The target is a polyketide cyclase/dehydrase from Thermobispora bispora.

Target sequence: MTEFERSRRMAAPAERVFEEACDVSHLENWIPRELHVREERAPVVSVHDDFTGEDTLAQIRTEPERLRMEWGTPGNGAYHGWLQVASVDDGNSDVTVHLSFGDEAHTPPAEVVESIMMYSLDRLAQRVGRAA

Starting nanobody, numbered sequentially along the chain: QVQLQESGGGLVQAGGSLRLSCAASGQIEKASIFGWFRQAPGKEREFVALIFWRSDPPYYADSVQGRFTISRDNAETTVYLQMNSLKPEDTAVYYCAALSIFLHGGFFSYGYWGQGTQVTVSS

Structure prediction before any mutation:
Amino acid sequence: MTEFERSRRMAAPAERVFEEACDVSHLENWIPRELHVREERAPVVSVHDDFTGEDTLAQIRTEPERLRMEWGTPGNGAYHGWLQVASVDDGNSDVTVHLSFGDEAHTPPAEVVESIMMYSLDRLAQRVGRAA
Amino acid sequence: QVQLQESGGGLVQAGGSLRLSCAASGQIEKASIFGWFRQAPGKEREFVALIFWRSDPPYYADSVQGRFTISRDNAETTVYLQMNSLKPEDTAVYYCAALSIFLHGGFFSYGYWGQGTQVTVSS
Repeated sequence: MTEFERSRRMAAPAERVFEEACDVSHLENWIPRELHVREERAPVVSVHDDFTGEDTLAQIRTEPERLRMEWGTPGNGAYHGWLQVASVDDGNSDVTVHLSFGDEAHTPPAEVVESIMMYSLDRLAQRVGRAA
Repeated sequence: QVQLQESGGGLVQAGGSLRLSCAASGQIEKASIFGWFRQAPGKEREFVALIFWRSDPPYYADSVQGRFTISRDNAETTVYLQMNSLKPEDTAVYYCAALSIFLHGGFFSYGYWGQGTQVTVSS
């Protein structure tokens, strides 16, 4: 099992950050744009990759009262991730993203995974740091 | 298999420019993202720039933002890194990487590296 974790400071209150990050309709605003997430039947979503043309199923579960979202592939444990928002003060929050890869033979190199995690967190920071 | 070959490295004075090229061959239709990474002696390999298959804007490390430009010639399957205003701290071996992202990460996610090209910036 290979795990990655990155955190980013957000210039916004925690509840706003969570809403922007964790509403399925907002995911495309900050995850890589080749990926499209569509709700099938909660908690199941489909993920379409525009590059490969492939669809896969995943589960997304949110706990708004904890400002936490978890996701993963159903049943096989190949991938699991979570996102946690923590309030820092009235106008600032920290977002932590954690990814777990169960298959080391097909895990991308660490520096690549980390760069994409930071890319996505930077996009989220830009979204929430702007006036609505 | 994707095969990557970097070129264009060399010695340049601080403030100068270089353009790196990365020629990709093989099953390149498996790589939706290309990147440049660099490794200075005694340090871990670090991120420089990413370019995406779709309309996502290129993404840069803070240390190179505004000085480096990544671009892609899809017709020739070549990725470029234009490096301007070079500093001695940019001295490193530069690696091209090719990969694709898939949310569950274990399903046909590929990472390939080139051999690297040396960039040396003299003060």

All structures and binding effects here are computed predictions, not measurements.

The first candidate makes the edit S32I in the binder's CDR1, where serine hydrogen-bonds to target E34 and rests against F51. This is predicted to destabilize the complex severely. No reliable pose emerges; isoleucine cannot make the side-chain hydrogen bond and may be too bulky. The starting design stays.

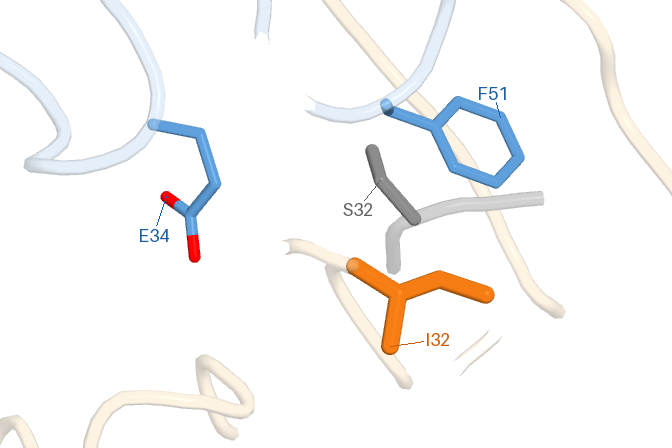
S32I beside target E34 and F51, with the old side chain in gray, the new one in orange and target residues in blue. Throughout, dashed lines are the polar contacts of just the one model drawn; only those that persist from model to model count as bonds in the text.

Next comes L103I in CDR3, whose leucine contacts target L35 and V47. The edit is predicted to destabilize the complex and is dropped. Isoleucine keeps both partners and adds T56, so the contacts do not explain the loss.

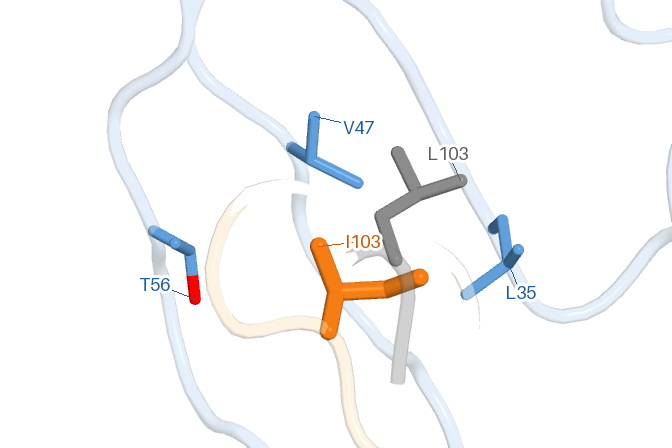
L103I with target L35, V47 and T56.

W53L replaces a CDR2 tryptophan that lies against target D50 and F51. A less stable complex is predicted, and the tryptophan stays. The candidate has no dependable pose, perhaps because leucine covers less of this loop than the broad indole ring.

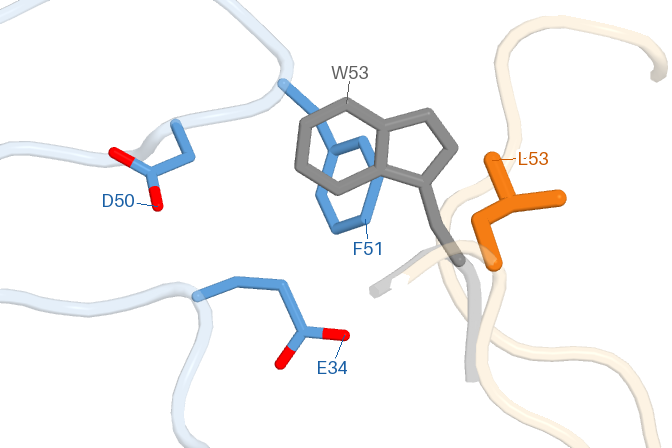
W53L near target E34, D50 and F51.

Y59V alters a CDR2 tyrosine that contacts target M118, Y119 and D122, hydrogen-bonding to D122 and the M118 backbone. The prediction is strong destabilization, so the edit is set aside. The binder cannot be placed with confidence. Valine probably lacks the reach, and has no hydroxyl to offer this helix.

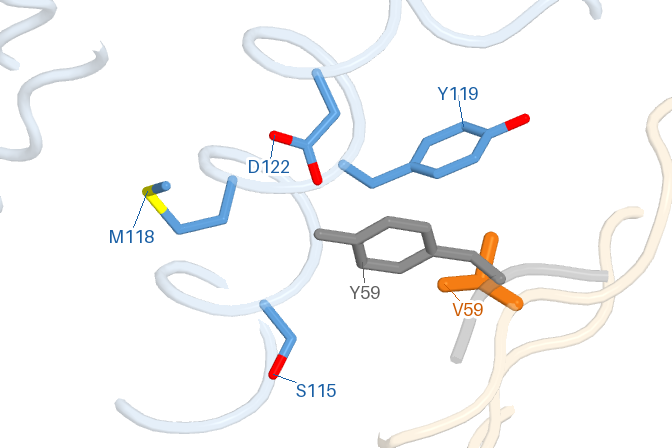
Y59V with target S115, M118, Y119 and D122.

F102Y adds a hydroxyl to a CDR3 ring with no consistent target contact. It is predicted to stabilize the complex, making this the best design so far. Y102 only grazes target E54, though a hydroxyl plausibly suits that acidic neighbor. Elsewhere, binder D56 switches its salt bridge from target R33 to R123, while binder S55 and Y110 meet target R33 and H106, respectively, so the benefit may be indirect.

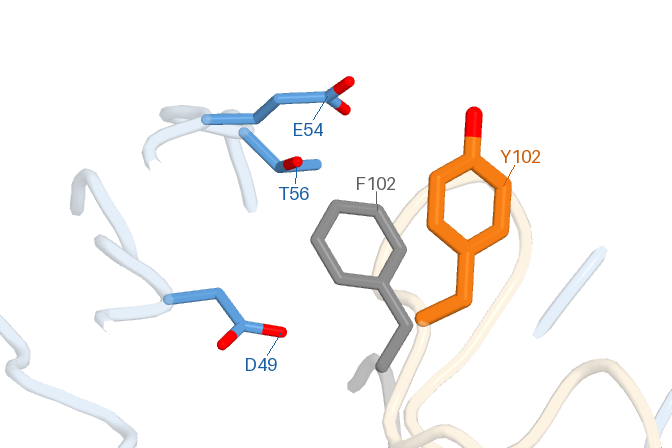
F102Y near target D49, E54 and T56.

The next candidate combines S55K in CDR2 with F107H and G111Y in CDR3. S55 contacts target R33, including through a backbone hydrogen bond; F107 rests on target L35 and Y79; G111 just brushes target P109. Together the edits are predicted to stabilize the complex, and all are carried forward.

K55 stays against R33 and forms a salt bridge with target D50, while H107 has no lasting contact. Y111 covers target T107, P108 and P109 and hydrogen-bonds to the T107 backbone. Binder Y102 also gains a hydrogen bond to E54. The added charge pair and ring packing may both help, but no single edit can be credited.

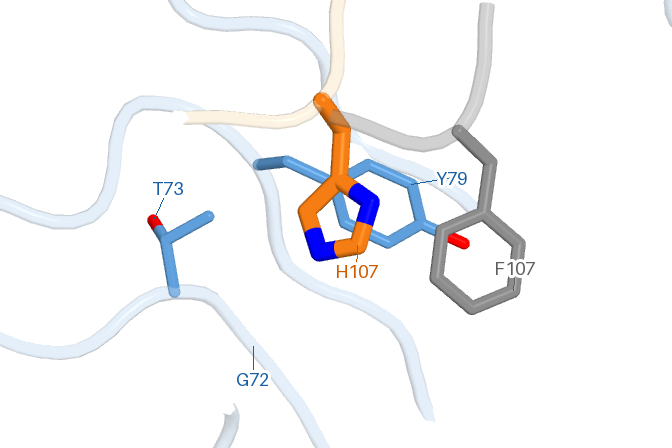
F107H near target G72, T73 and Y79, with the old binder overlaid on the new pose.

G105Q gives a side chain to a CDR3 glycine that makes no regular target contact. The complex is predicted to gain stability, and Q105 joins the best design so far. Glutamine only skims target T73 and A78, which explains little; replacing glycine might restrain the loop.

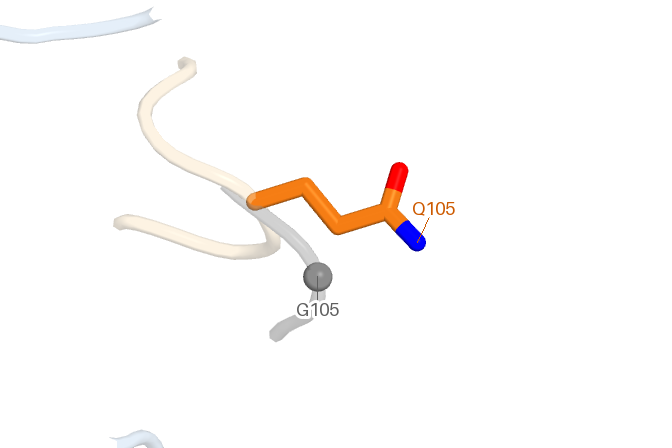
G105Q, with no target residue close enough to be drawn.

In CDR1, A31K lengthens an alanine that lightly touches target F51. Heavy destabilization is predicted, and alanine is retained. K31 contacts target D50 and hydrogen-bonds to its backbone, but binder S32 loses E34 and F51, and binder W53 loses D50. The lysine seems to displace more useful interactions than it adds.

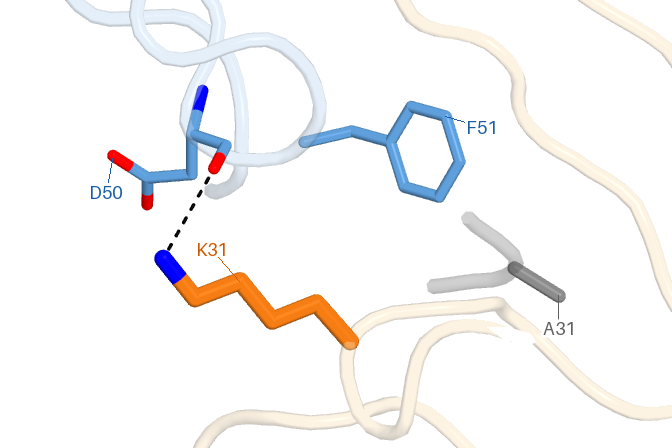
A31K with target D50 and F51, the old binder superimposed on the new pose.

Y111F removes the hydroxyl from the CDR3 ring that covers target T107 through P109 and hydrogen-bonds to the T107 backbone. This candidate is predicted to destabilize the complex sharply and is not kept. F111 touches target P108, P109 and V112 but loses T107. Farther off, binder W53 leaves target F51 and binder K55 leaves R33, so the cost may come from wider rearrangement as well as the missing bond.

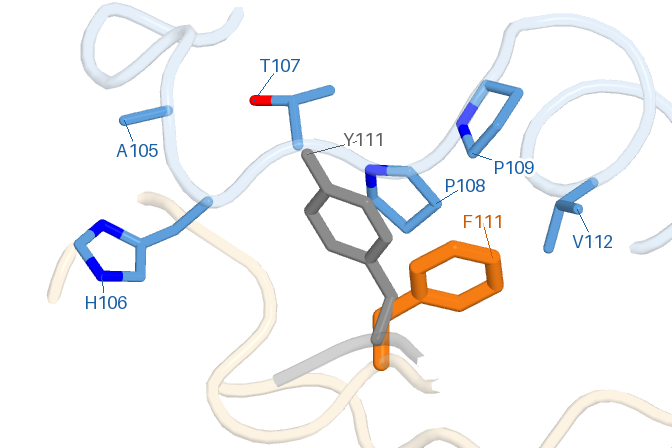
Y111F alongside target A105, H106, T107, P108, P109 and V112.

S32K and L103I come as a pair. Binder S32 still engages target E34 and F51, while L103 now rests on target Y79. The pair is predicted to leave the complex far less stable, and neither edit is adopted. K32 touches both of serine's partners without the hydrogen bond, I103 keeps Y79, and binder K55 loses R33 and D50. Crowding at position 32 is plausible, though L103I was also unfavorable alone in the starting design.

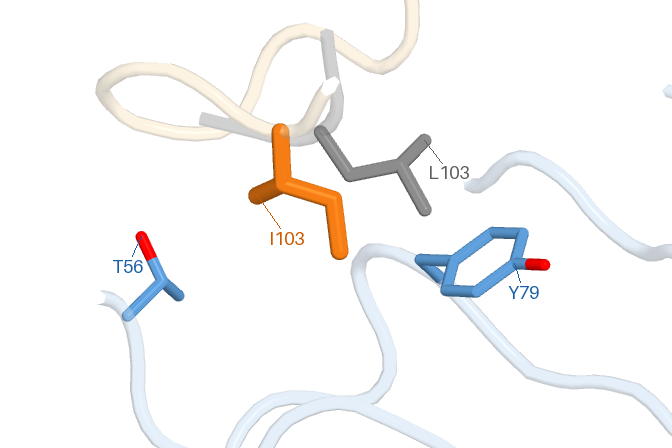
L103I with target T56 and Y79.

F52Y adds a hydroxyl to the CDR2 phenylalanine lying against target Y119. It is predicted to destabilize the complex greatly, so F52 remains. No trustworthy pose is found. The hydroxyl may lack room or a bonding partner here.

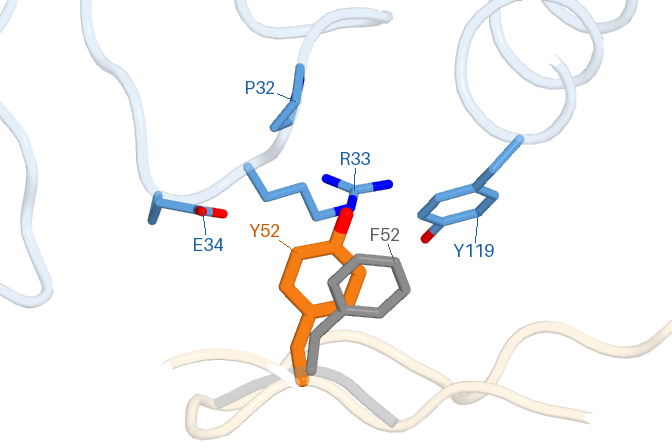
F52Y among target P32, R33, E34 and Y119.

D56P and Y59F both change CDR2. D56 contacts target P32, hydrogen-bonds to Y119 and the R33 backbone, and pairs with R123; Y59 lies on target M118, Y119 and D122, hydrogen-bonding to the last. The predicted result is a much less stable complex, and both edits are discarded. The pose is uncertain. Losing the charge and hydroxyl probably dismantles this polar network, and proline may distort the loop, but the effects cannot be separated.

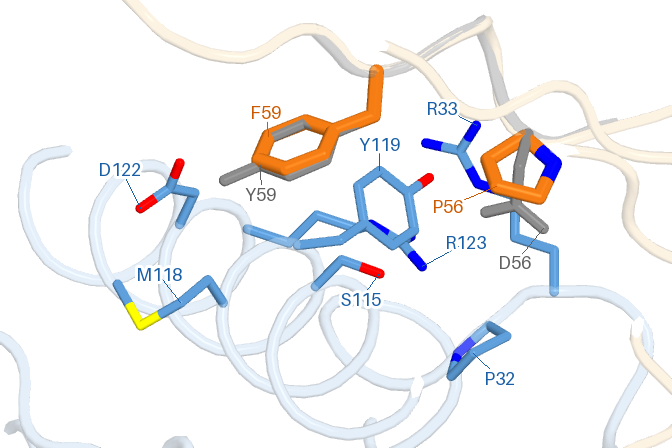
D56P and Y59F near target P32, R33, S115, M118, Y119, D122 and R123, with the variant overlaid on the earlier design's pose.

Y59R puts arginine in place of that same tyrosine on target M118, Y119 and D122. Pronounced destabilization of the complex is predicted, leaving the best design so far unchanged. R59 keeps M118 and Y119 and hydrogen-bonds to target S115, yet does not pair with D122. The pose shifts, and binder F37 loses target E111 and V112. Tyrosine's rigid ring and hydroxyl together seem to position the binder.

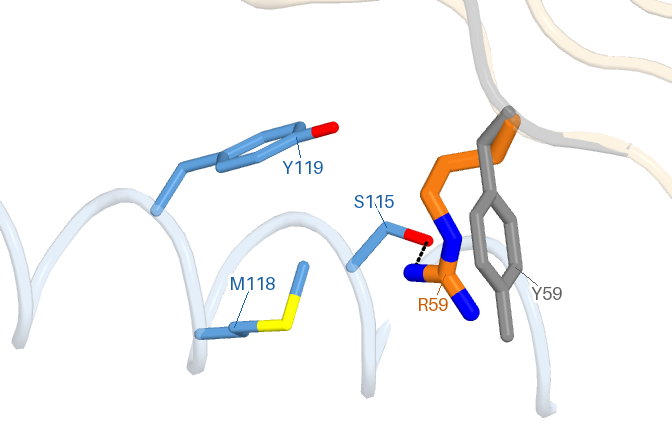
Y59R with target S115, M118 and Y119, the old binder laid over the new pose.

Another candidate joins I33V in CDR1 with Y111F. Binder I33 touches target I116, and Y111 holds target T107 through P109. The combination is predicted to stabilize the complex and becomes the best design so far. V33 has no persistent contact, and F111 again meets P108, P109 and V112. Binder H107 now reaches target A78, and binder F108 reaches target T107. Since Y111F alone was strongly unfavorable on the same design, I33V makes the difference in this pairing, perhaps by giving CDR3 room to settle. Valine alone is untested.

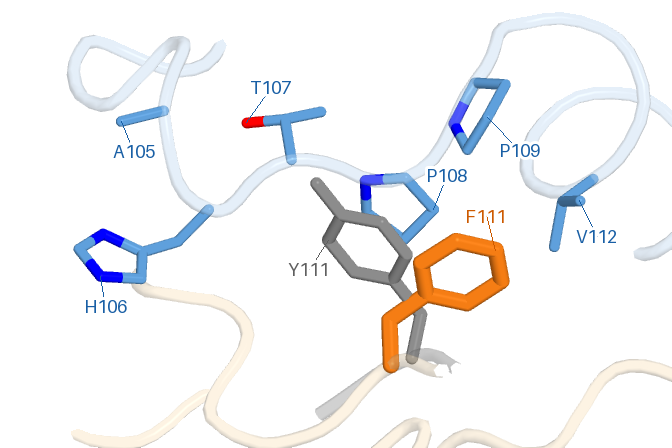
Y111F beside target A105, H106, T107, P108, P109 and V112.

S32V replaces the CDR1 serine that hydrogen-bonds to target E34 and touches F51. The edit is predicted to destabilize the complex substantially and is left out. Valine makes only glancing contact with target E34 and D49. Binder W53 and R54 gain backbone hydrogen bonds to E34, but binder L99 loses target V112 and Y102 loses its bond to E54. As with the other replacements here, serine's small size and hydroxyl appear hard to match.

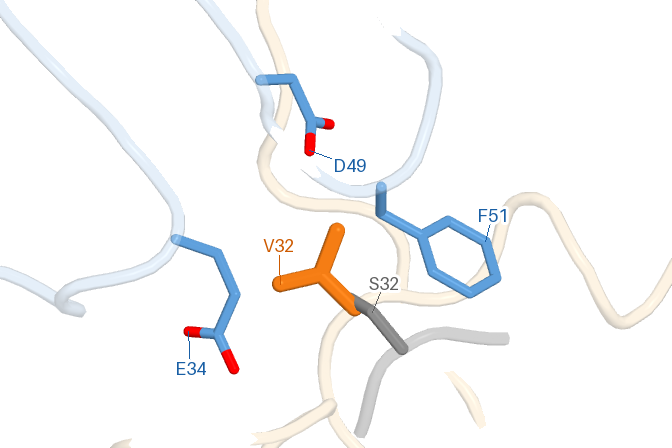
S32V near target E34, D49 and F51.

The best design overall carries I33V, S55K, F102Y, G105Q, F107H and G111F. It is predicted to form a far more stable complex than the starting nanobody, with a confidently modelled interface.

Final sequence: QVQLQESGGGLVQAGGSLRLSCAASGQIEKASVFGWFRQAPGKEREFVALIFWRKDPPYYADSVQGRFTISRDNAETTVYLQMNSLKPEDTAVYYCAALSIYLHQGHFSYFYWGQGTQVTVSS

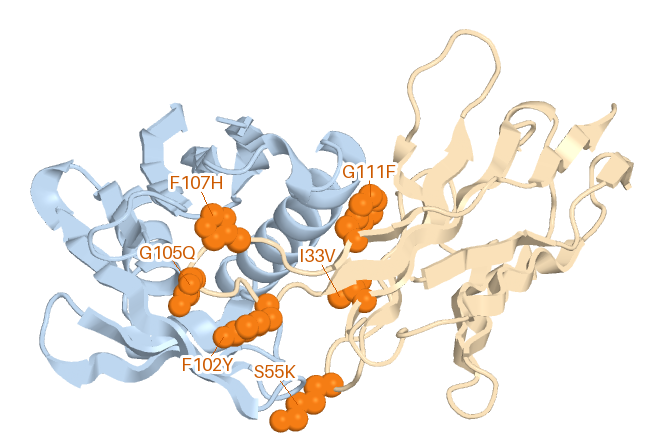
The whole final complex, with the target in pale blue, the binder in pale orange and side chains that differ from the start as orange spheres.

For this target, the predictions favor a small hydrogen-bonding serine at binder position 32, facing target E34 and F51, and a broad tryptophan at 53 against D50 and F51. Along the target helix, they favor phenylalanine at 52 against Y119 and tyrosine at 59 bonding to D122. Complementary charges accompany these rings: binder D56 pairs with target R33 and R123, and binder K55 with D50, though neither is tested alone. The unedited framework residues F37, R45, F47 and W113 cover target P109, E111, V112 and S115.

In CDR3, the predictions favor tyrosine at 102 near target E54, leucine at 103 against Y79, glutamine over glycine at 105, and an aromatic ring at 111 over target P108 and P109, with phenylalanine preferred there only alongside binder V33. They argue against lysine at 31, larger side chains at 32, a hydroxyl at 52, and giving up the aromatic ring at 53 or 59.